# Tuning a minibinder against a TfoX/Sxy family protein

The target, a TfoX/Sxy family protein from Pseudomonadota: MSVSREFLDWVLELLAPLGAVAARRMFGGYGLFLDGLMFAIVVDDVVWFKTDSQNRERFVSIGEPPFTYQRNGKPAQLNFYRAPDEAFDAPHTLKPWARSAFEAALRASRAKSAPRPRKAVD

The starting binder, 65 residues long: QEEEDRYAFMALYMKYLDLAAQNGIPSEEILTFDEFVDIMRSGKVDPSPSRQRRIALELYREYLQ

The binder's first helix lies across a hydrophobic target surface that includes Met26, Phe27, Met38, Phe67, Tyr69, Leu78 and Phe80, with the target's charged Lys50 and Arg71 nearby.

Every structure and binding verdict here is computed, not measured. Each candidate mutates the template, the best binder so far, and its mutations carry forward only where stated.

## Candidate 1

Problem: Does Met14→Ile make this a better binder?

Solution: Yes, it is predicted to, and it becomes the template. This first-helix position keeps target Met38, Leu78 and Phe80 while losing Ile41. The stiffer, branched isoleucine may cost less to hold in place.

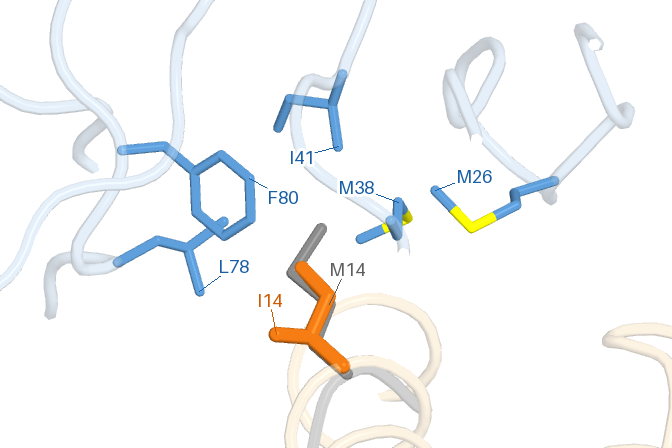
Met14→Ile, with the old side chain gray, the new one orange, and target residues including Met38, Leu78 and Phe80 blue. In every panel, a dashed line is a polar contact in that particular model; some don't hold up in repeat predictions, and the text doesn't count them.

## Candidate 2

Problem: Does Arg6→His + Tyr13→Asn + Ala21→Lys + Gln22→Val bring stronger binding than the template's?

Solution: No, predicted binding weakens sharply, with no reliable pose. The original residues touch target Phe27, Met26 and Ser109, and valine cannot make the side-chain hydrogen bonds of binder Gln22. Any of these changes could contribute.

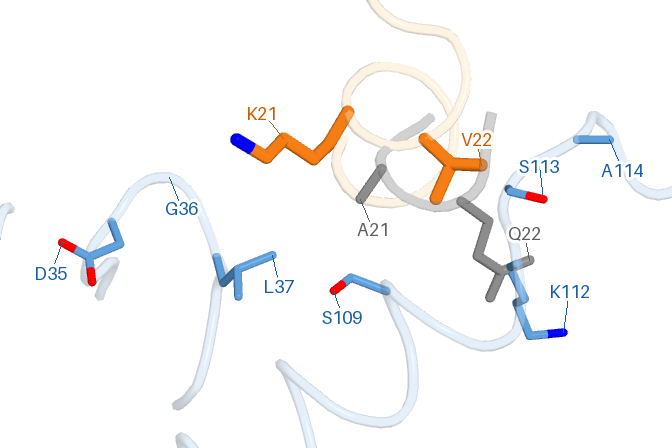
Gln22→Val and Ala21→Lys near target Ser109, Lys112 and Ser113.

## Candidate 3

Problem: Good or bad for binding: Glu4→Thr + Ile14→Trp?

Solution: Very bad, in the prediction, and the binder's placement becomes uncertain. Tryptophan may be too bulky beside target Met38, Leu78 and Phe80, though binder Glu4's contact with target Gln70 could also matter.

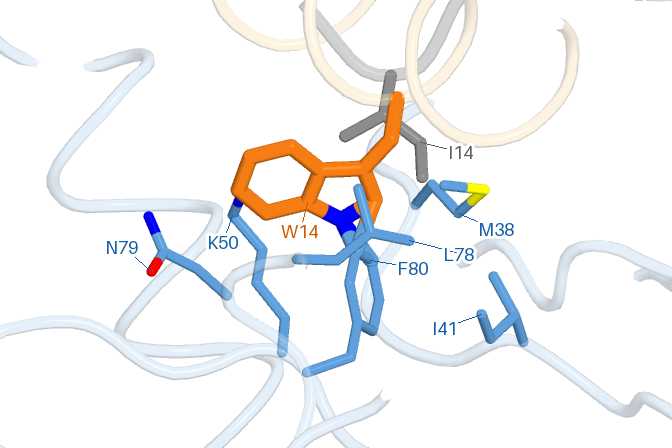
Ile14→Trp among target Met38, Leu78 and Phe80.

## Candidate 4

Problem: Is Asp18→Trp + Gln22→Tyr + Arg51→Trp + Arg54→Ile harmful or helpful to the complex?

Solution: Very harmful as modelled, with no convincing complex. Neither third-helix arginine steadily touches the target, so suspicion falls on the first helix, where tryptophan cannot replace Asp18's salt bridge to target Lys50.

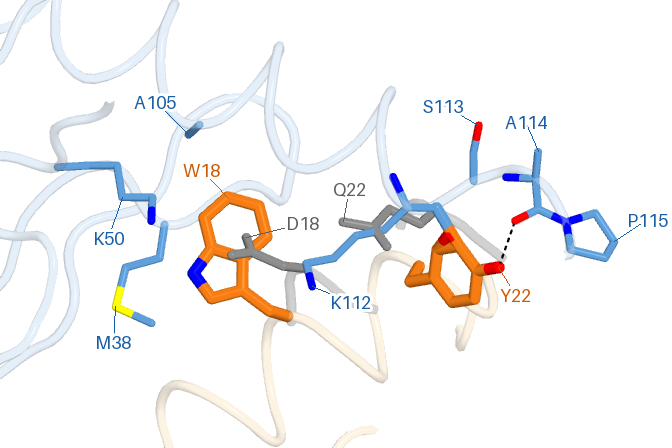
Gln22→Tyr and Asp18→Trp near target Lys50 and Ser113.

## Candidate 5

Problem: Is the Tyr7→Ile variant predicted to bind more strongly?

Solution: No, it is predicted to bind more weakly. Isoleucine keeps target Tyr69 and reaches Met1, but loses Val43 and Phe67. It probably covers this hydrophobic patch less well.

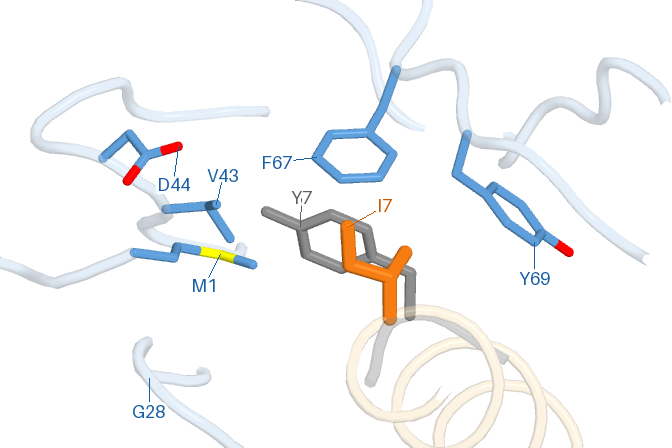
Tyr7→Ile with target Met1, Val43, Phe67 and Tyr69.

## Candidate 6

Problem: If the binder carried Gln22→Ile + Asn23→Gln, would binding get stronger?

Solution: No, it would be expected to weaken. Ile22 still touches target Ser109 and Ala111, but the hydrogen bonds to target Ser113 and the Ala108 backbone disappear, a plausible cause. Binder position 23 loses only a glancing contact.

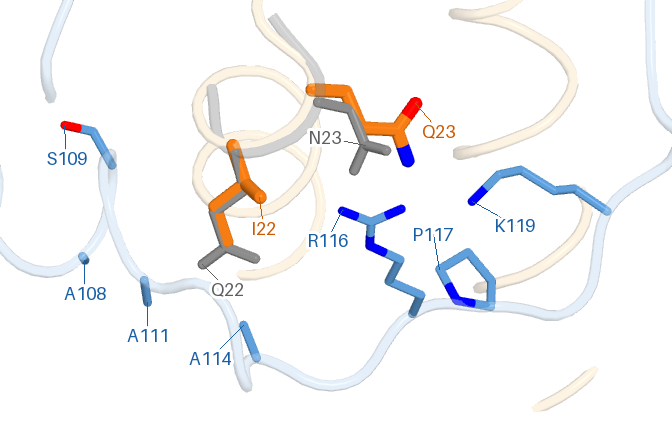
Gln22→Ile and Asn23→Gln near target Ala108, Ser109 and Ala111.

## Candidate 7

Problem: Does Glu4→Met + Arg6→His + Tyr7→Arg + Glu62→Ile make a better binder?

Solution: No, a far worse one is predicted. The binder shifts, and Arg7 pairs with target Asp44, but contact with target Gln70 and a salt bridge to target Arg116 vanish. A charge may also suit the aromatic patch poorly.

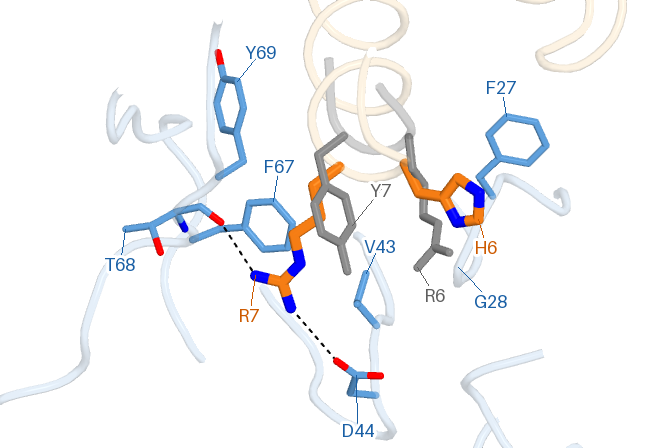
Tyr7→Arg and Arg6→His near target Phe27, Asp44 and Tyr69.

## Candidate 8

Problem: Does Asp18→Val bring about stronger binding?

Solution: No, computed binding weakens greatly. Valine trades the salt bridge with target Lys50 for packing against Ala108, and nearby contacts with target Ser109 and Ala111 are lost. The charge pair probably anchors this end of the helix.

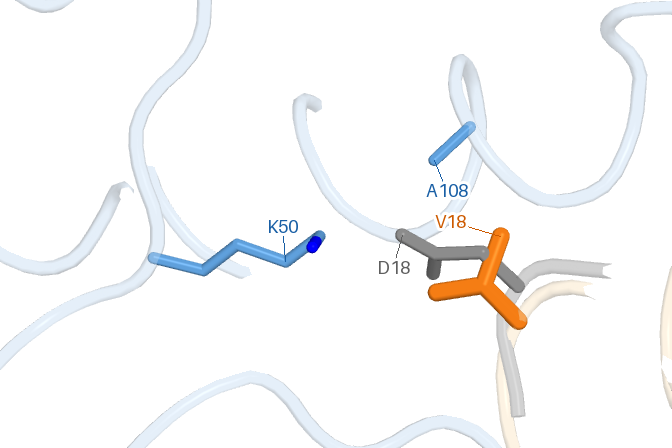
Asp18→Val beside target Lys50 and Ala108.

## Candidate 9

Problem: Good or bad for binding: Ile14→Asn?

Solution: Very bad, by prediction, with no dependable docking. Asparagine is close to isoleucine in size but polar, and the target's Met38, Leu78 and Phe80 likely offer its amide little compensation for leaving water.

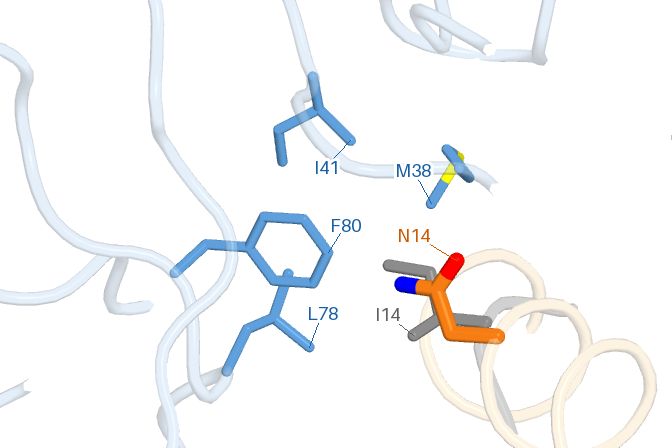
Ile14→Asn, overlaid on the template's pose, with target Met38, Leu78 and Phe80.

## Candidate 10

Problem: Is Gln22→Glu + Glu58→Lys harmful or helpful?

Solution: Harmful, in the model. Glu22 touches target Lys112 but forfeits glutamine's hydrogen bonds, perhaps because a carboxylate cannot donate any. Binder position 58, in the third helix, has no lasting contact either way.

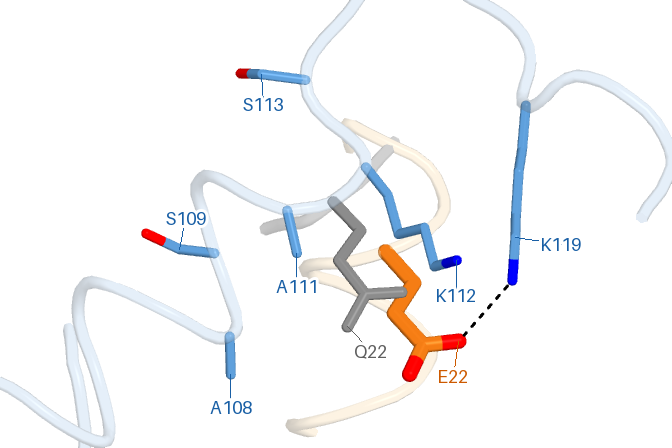
Gln22→Glu near target Ala108, Lys112 and Ser113.

## Candidate 11

Problem: Is the Glu3→Arg + Arg6→Gln + Tyr7→Leu + Ile39→Ser variant predicted to bind more strongly?

Solution: Yes, it is, and all four mutations enter the template. Arg3 gains a salt bridge to target Asp44, Gln6 keeps target Phe27, and Leu7 covers target Met1, Phe67 and Tyr69. Binder Ser39 stays off the interface. The new charge pair plausibly helps, but no mutation is tested alone.

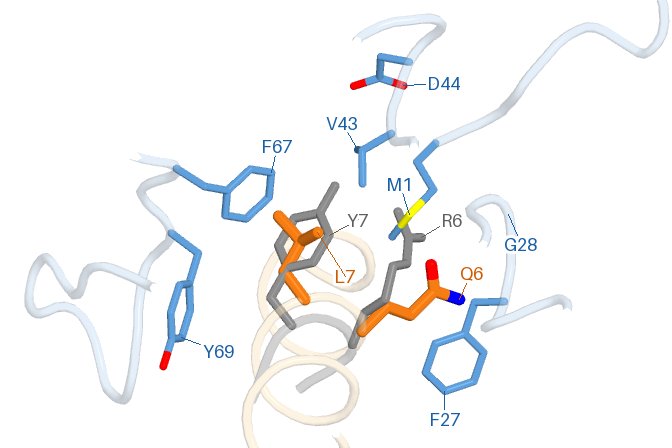
Tyr7→Leu and Arg6→Gln with target Met1, Phe27, Phe67 and Tyr69.

## Candidate 12

Problem: With Arg3→Ile + Ala8→Tyr + Ile14→Leu + Phe33→Glu, would binding get stronger?

Solution: No, predicted binding would fall steeply. The binder moves, losing the salt bridge to target Asp44. Its second helix also sets a charge against target Met26 and Phe27, probably a poor trade despite a new backbone hydrogen bond.

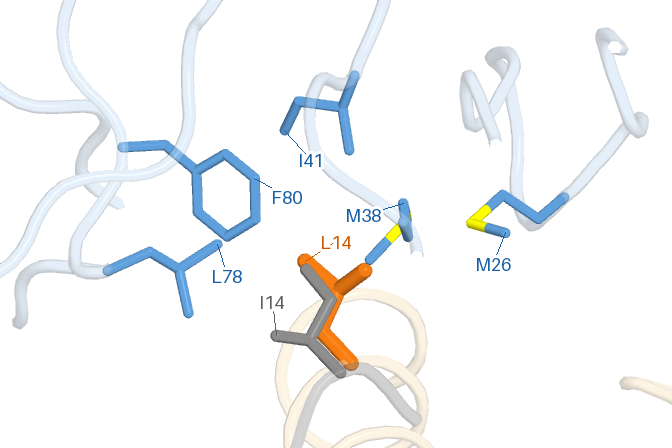
Ile14→Leu among target Met38, Ile41 and Phe80.

## Candidate 13

Problem: Does Gln6→Val + Met10→Ser + Asp18→Glu + Gln22→His improve the binder?

Solution: No, it is modelled as much worse, with no trustworthy pose. Serine may be too small to replace methionine against target Met1 and Met26, while the longer glutamate could misalign with target Lys50. The causes cannot be separated.

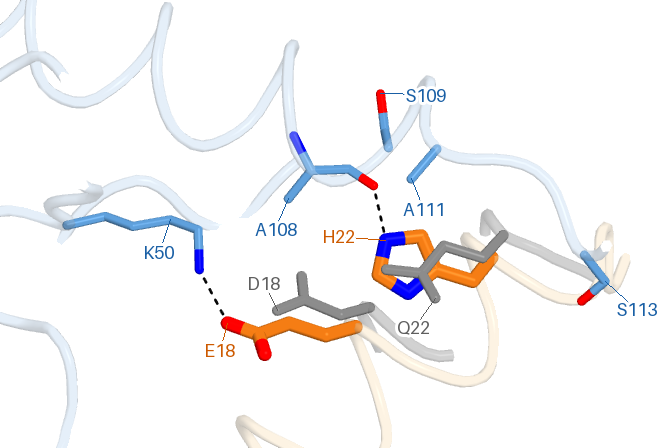
Gln22→His and Asp18→Glu near target Lys50 and Ala108.

## Candidate 14

Problem: Does Ala8→Ile + Val37→Ala bring stronger binding than the template's?

Solution: No, predicted binding weakens. Ile8 keeps target Tyr69 and adds Arg71, but shortening second-helix Val37 removes its contact with target Phe27. Hydrogen bonds to target Gln70 and Arg71 also go.

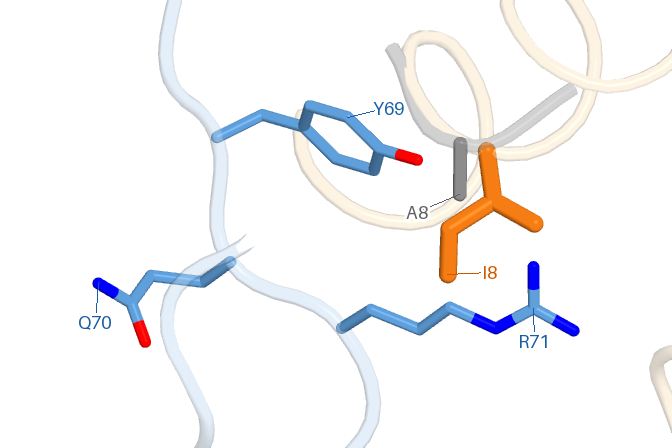
Ala8→Ile beside target Tyr69, Gln70 and Arg71.

## Candidate 15

Problem: Good or bad for binding: Ala8→Ile alone?

Solution: Neither, as computed. Added packing against target Arg71 may be offset by losses elsewhere, including binder Ala11's contact with target Leu78. This points to Val37→Ala as the previous candidate's liability.

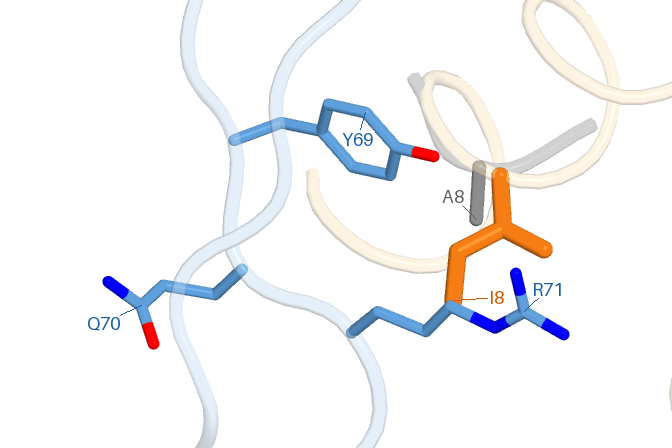
Ala8→Ile with target Tyr69, Gln70 and Arg71.

## Candidate 16

Problem: Is Ala8→Ile + Glu29→Lys harmful or helpful to the complex?

Solution: Helpful, by prediction, and both join the template. Ile8 again meets target Tyr69 and Arg71. Since it is neutral alone, Lys29 appears to make the difference. That binder loop position has no steady target contact before or after, so contacts don't explain the gain.

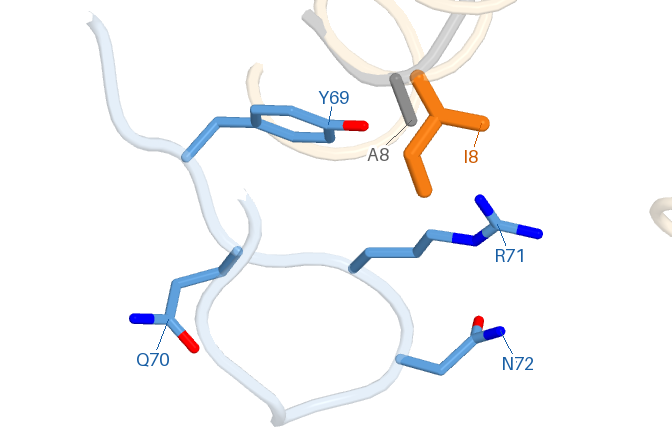
Ala8→Ile near target Tyr69, Arg71 and Asn72.

## Candidate 17

Problem: Is the Ala56→Val + Leu57→Arg variant predicted to bind more strongly?

Solution: No, it appears comparable. Neither third-helix position engages the target before or after, which probably explains the tolerance, although contacts around target Arg71 rearrange.

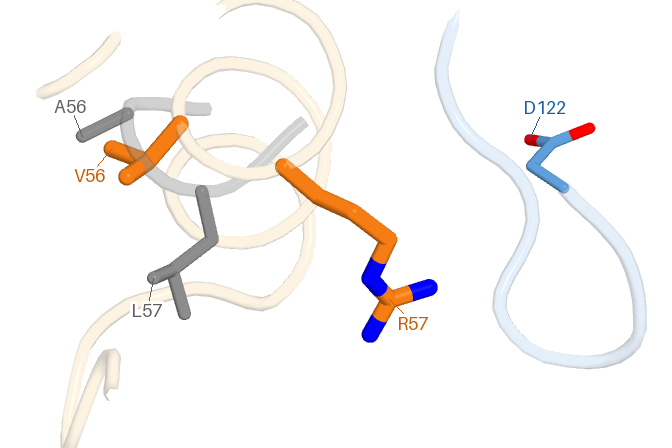
Leu57→Arg and Ala56→Val, shown with target Asp122.

## Candidate 18

Problem: If the binder carried Leu7→Glu + Phe9→Leu, would binding get stronger?

Solution: No, it would be expected to weaken severely. Glu7 abandons target Met1, Phe67 and Tyr69 for a hydrogen bond to the Gln70 backbone, and binder position 9 loses target Phe27. The pose shifts and the salt bridge to target Asp44 breaks, suggesting that hydrophobic packing holds this end in place.

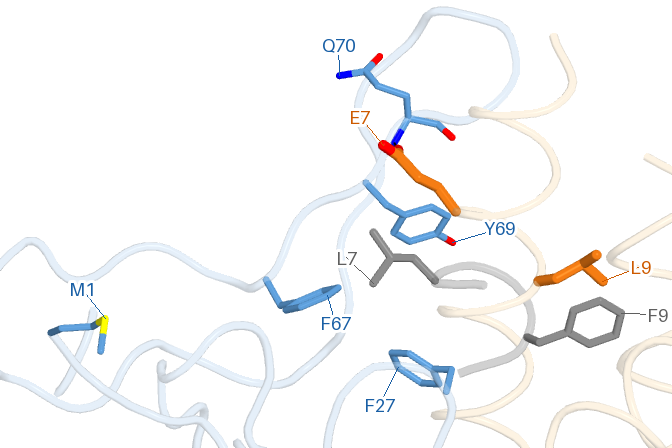
Leu7→Glu and Phe9→Leu with target Phe27, Phe67, Tyr69 and Gln70.

## Candidate 19

Problem: Does Leu7→Gln + Ile8→Thr + Ala11→Ile + Tyr63→Asp make a better binder?

Solution: No, a much worse one is predicted. The polar replacements at 7 and 8 let go of target Tyr69, and the displaced binder loses its bridge to target Asp44. Ile11's wider packing and Asp63's new salt bridge to target Arg71 apparently cannot compensate.

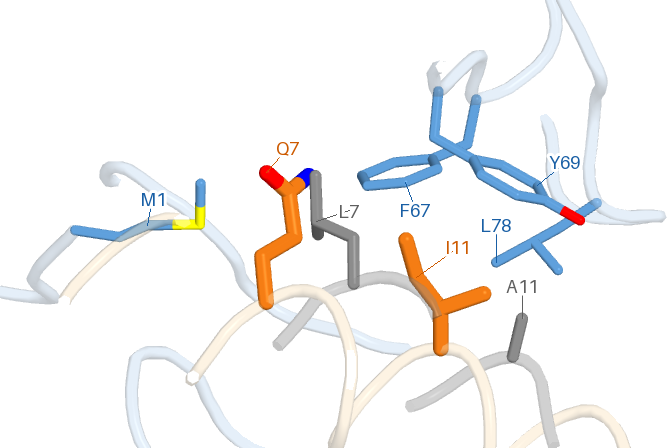
Leu7→Gln and Ala11→Ile with target Met1, Phe67, Tyr69 and Leu78.

## What this target wants

The best design is candidate 16: QEREDQLIFMALYIKYLDLAAQNGIPSEKILTFDEFVDSMRSGKVDPSPSRQRRIALELYREYLQ

It carries Glu3→Arg + Arg6→Gln + Tyr7→Leu + Ala8→Ile + Met14→Ile + Glu29→Lys + Ile39→Ser. It is predicted to bind far better than the start, through a confidently modelled interface.

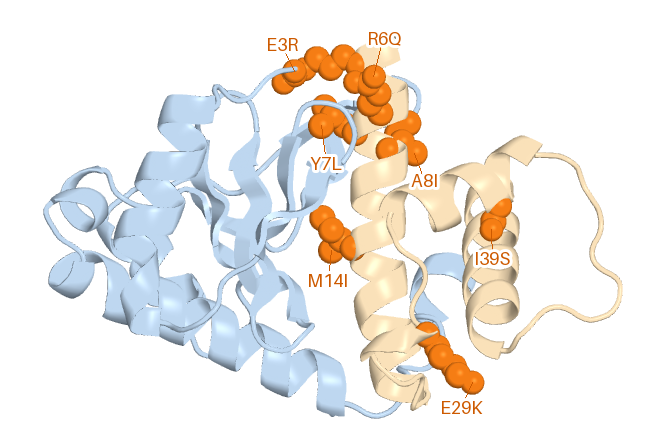
The final complex, with the target pale blue, the binder pale orange, and side chains that differ from the start as orange spheres.

The predictions favor a first helix with a well-fitted hydrophobic face. That means isoleucine at 14 against target Leu78 and Phe80, and a nonpolar residue such as leucine at 7 reaching both target Phe67 and Tyr69. They also favor keeping the binder's Phe9, Met10, Tyr13, Phe33 and Val37 around target Met26 and Phe27, though these are only changed alongside other positions.

Polar partners flank that face: Arg3 for target Asp44, Asp18 for target Lys50, and Gln22's amide for the target's Ala108 backbone. The predictions argue against polar or very bulky residues at 14, charged or polar ones at 7, and trading the polar interactions at 18 and 22 for hydrophobic contact.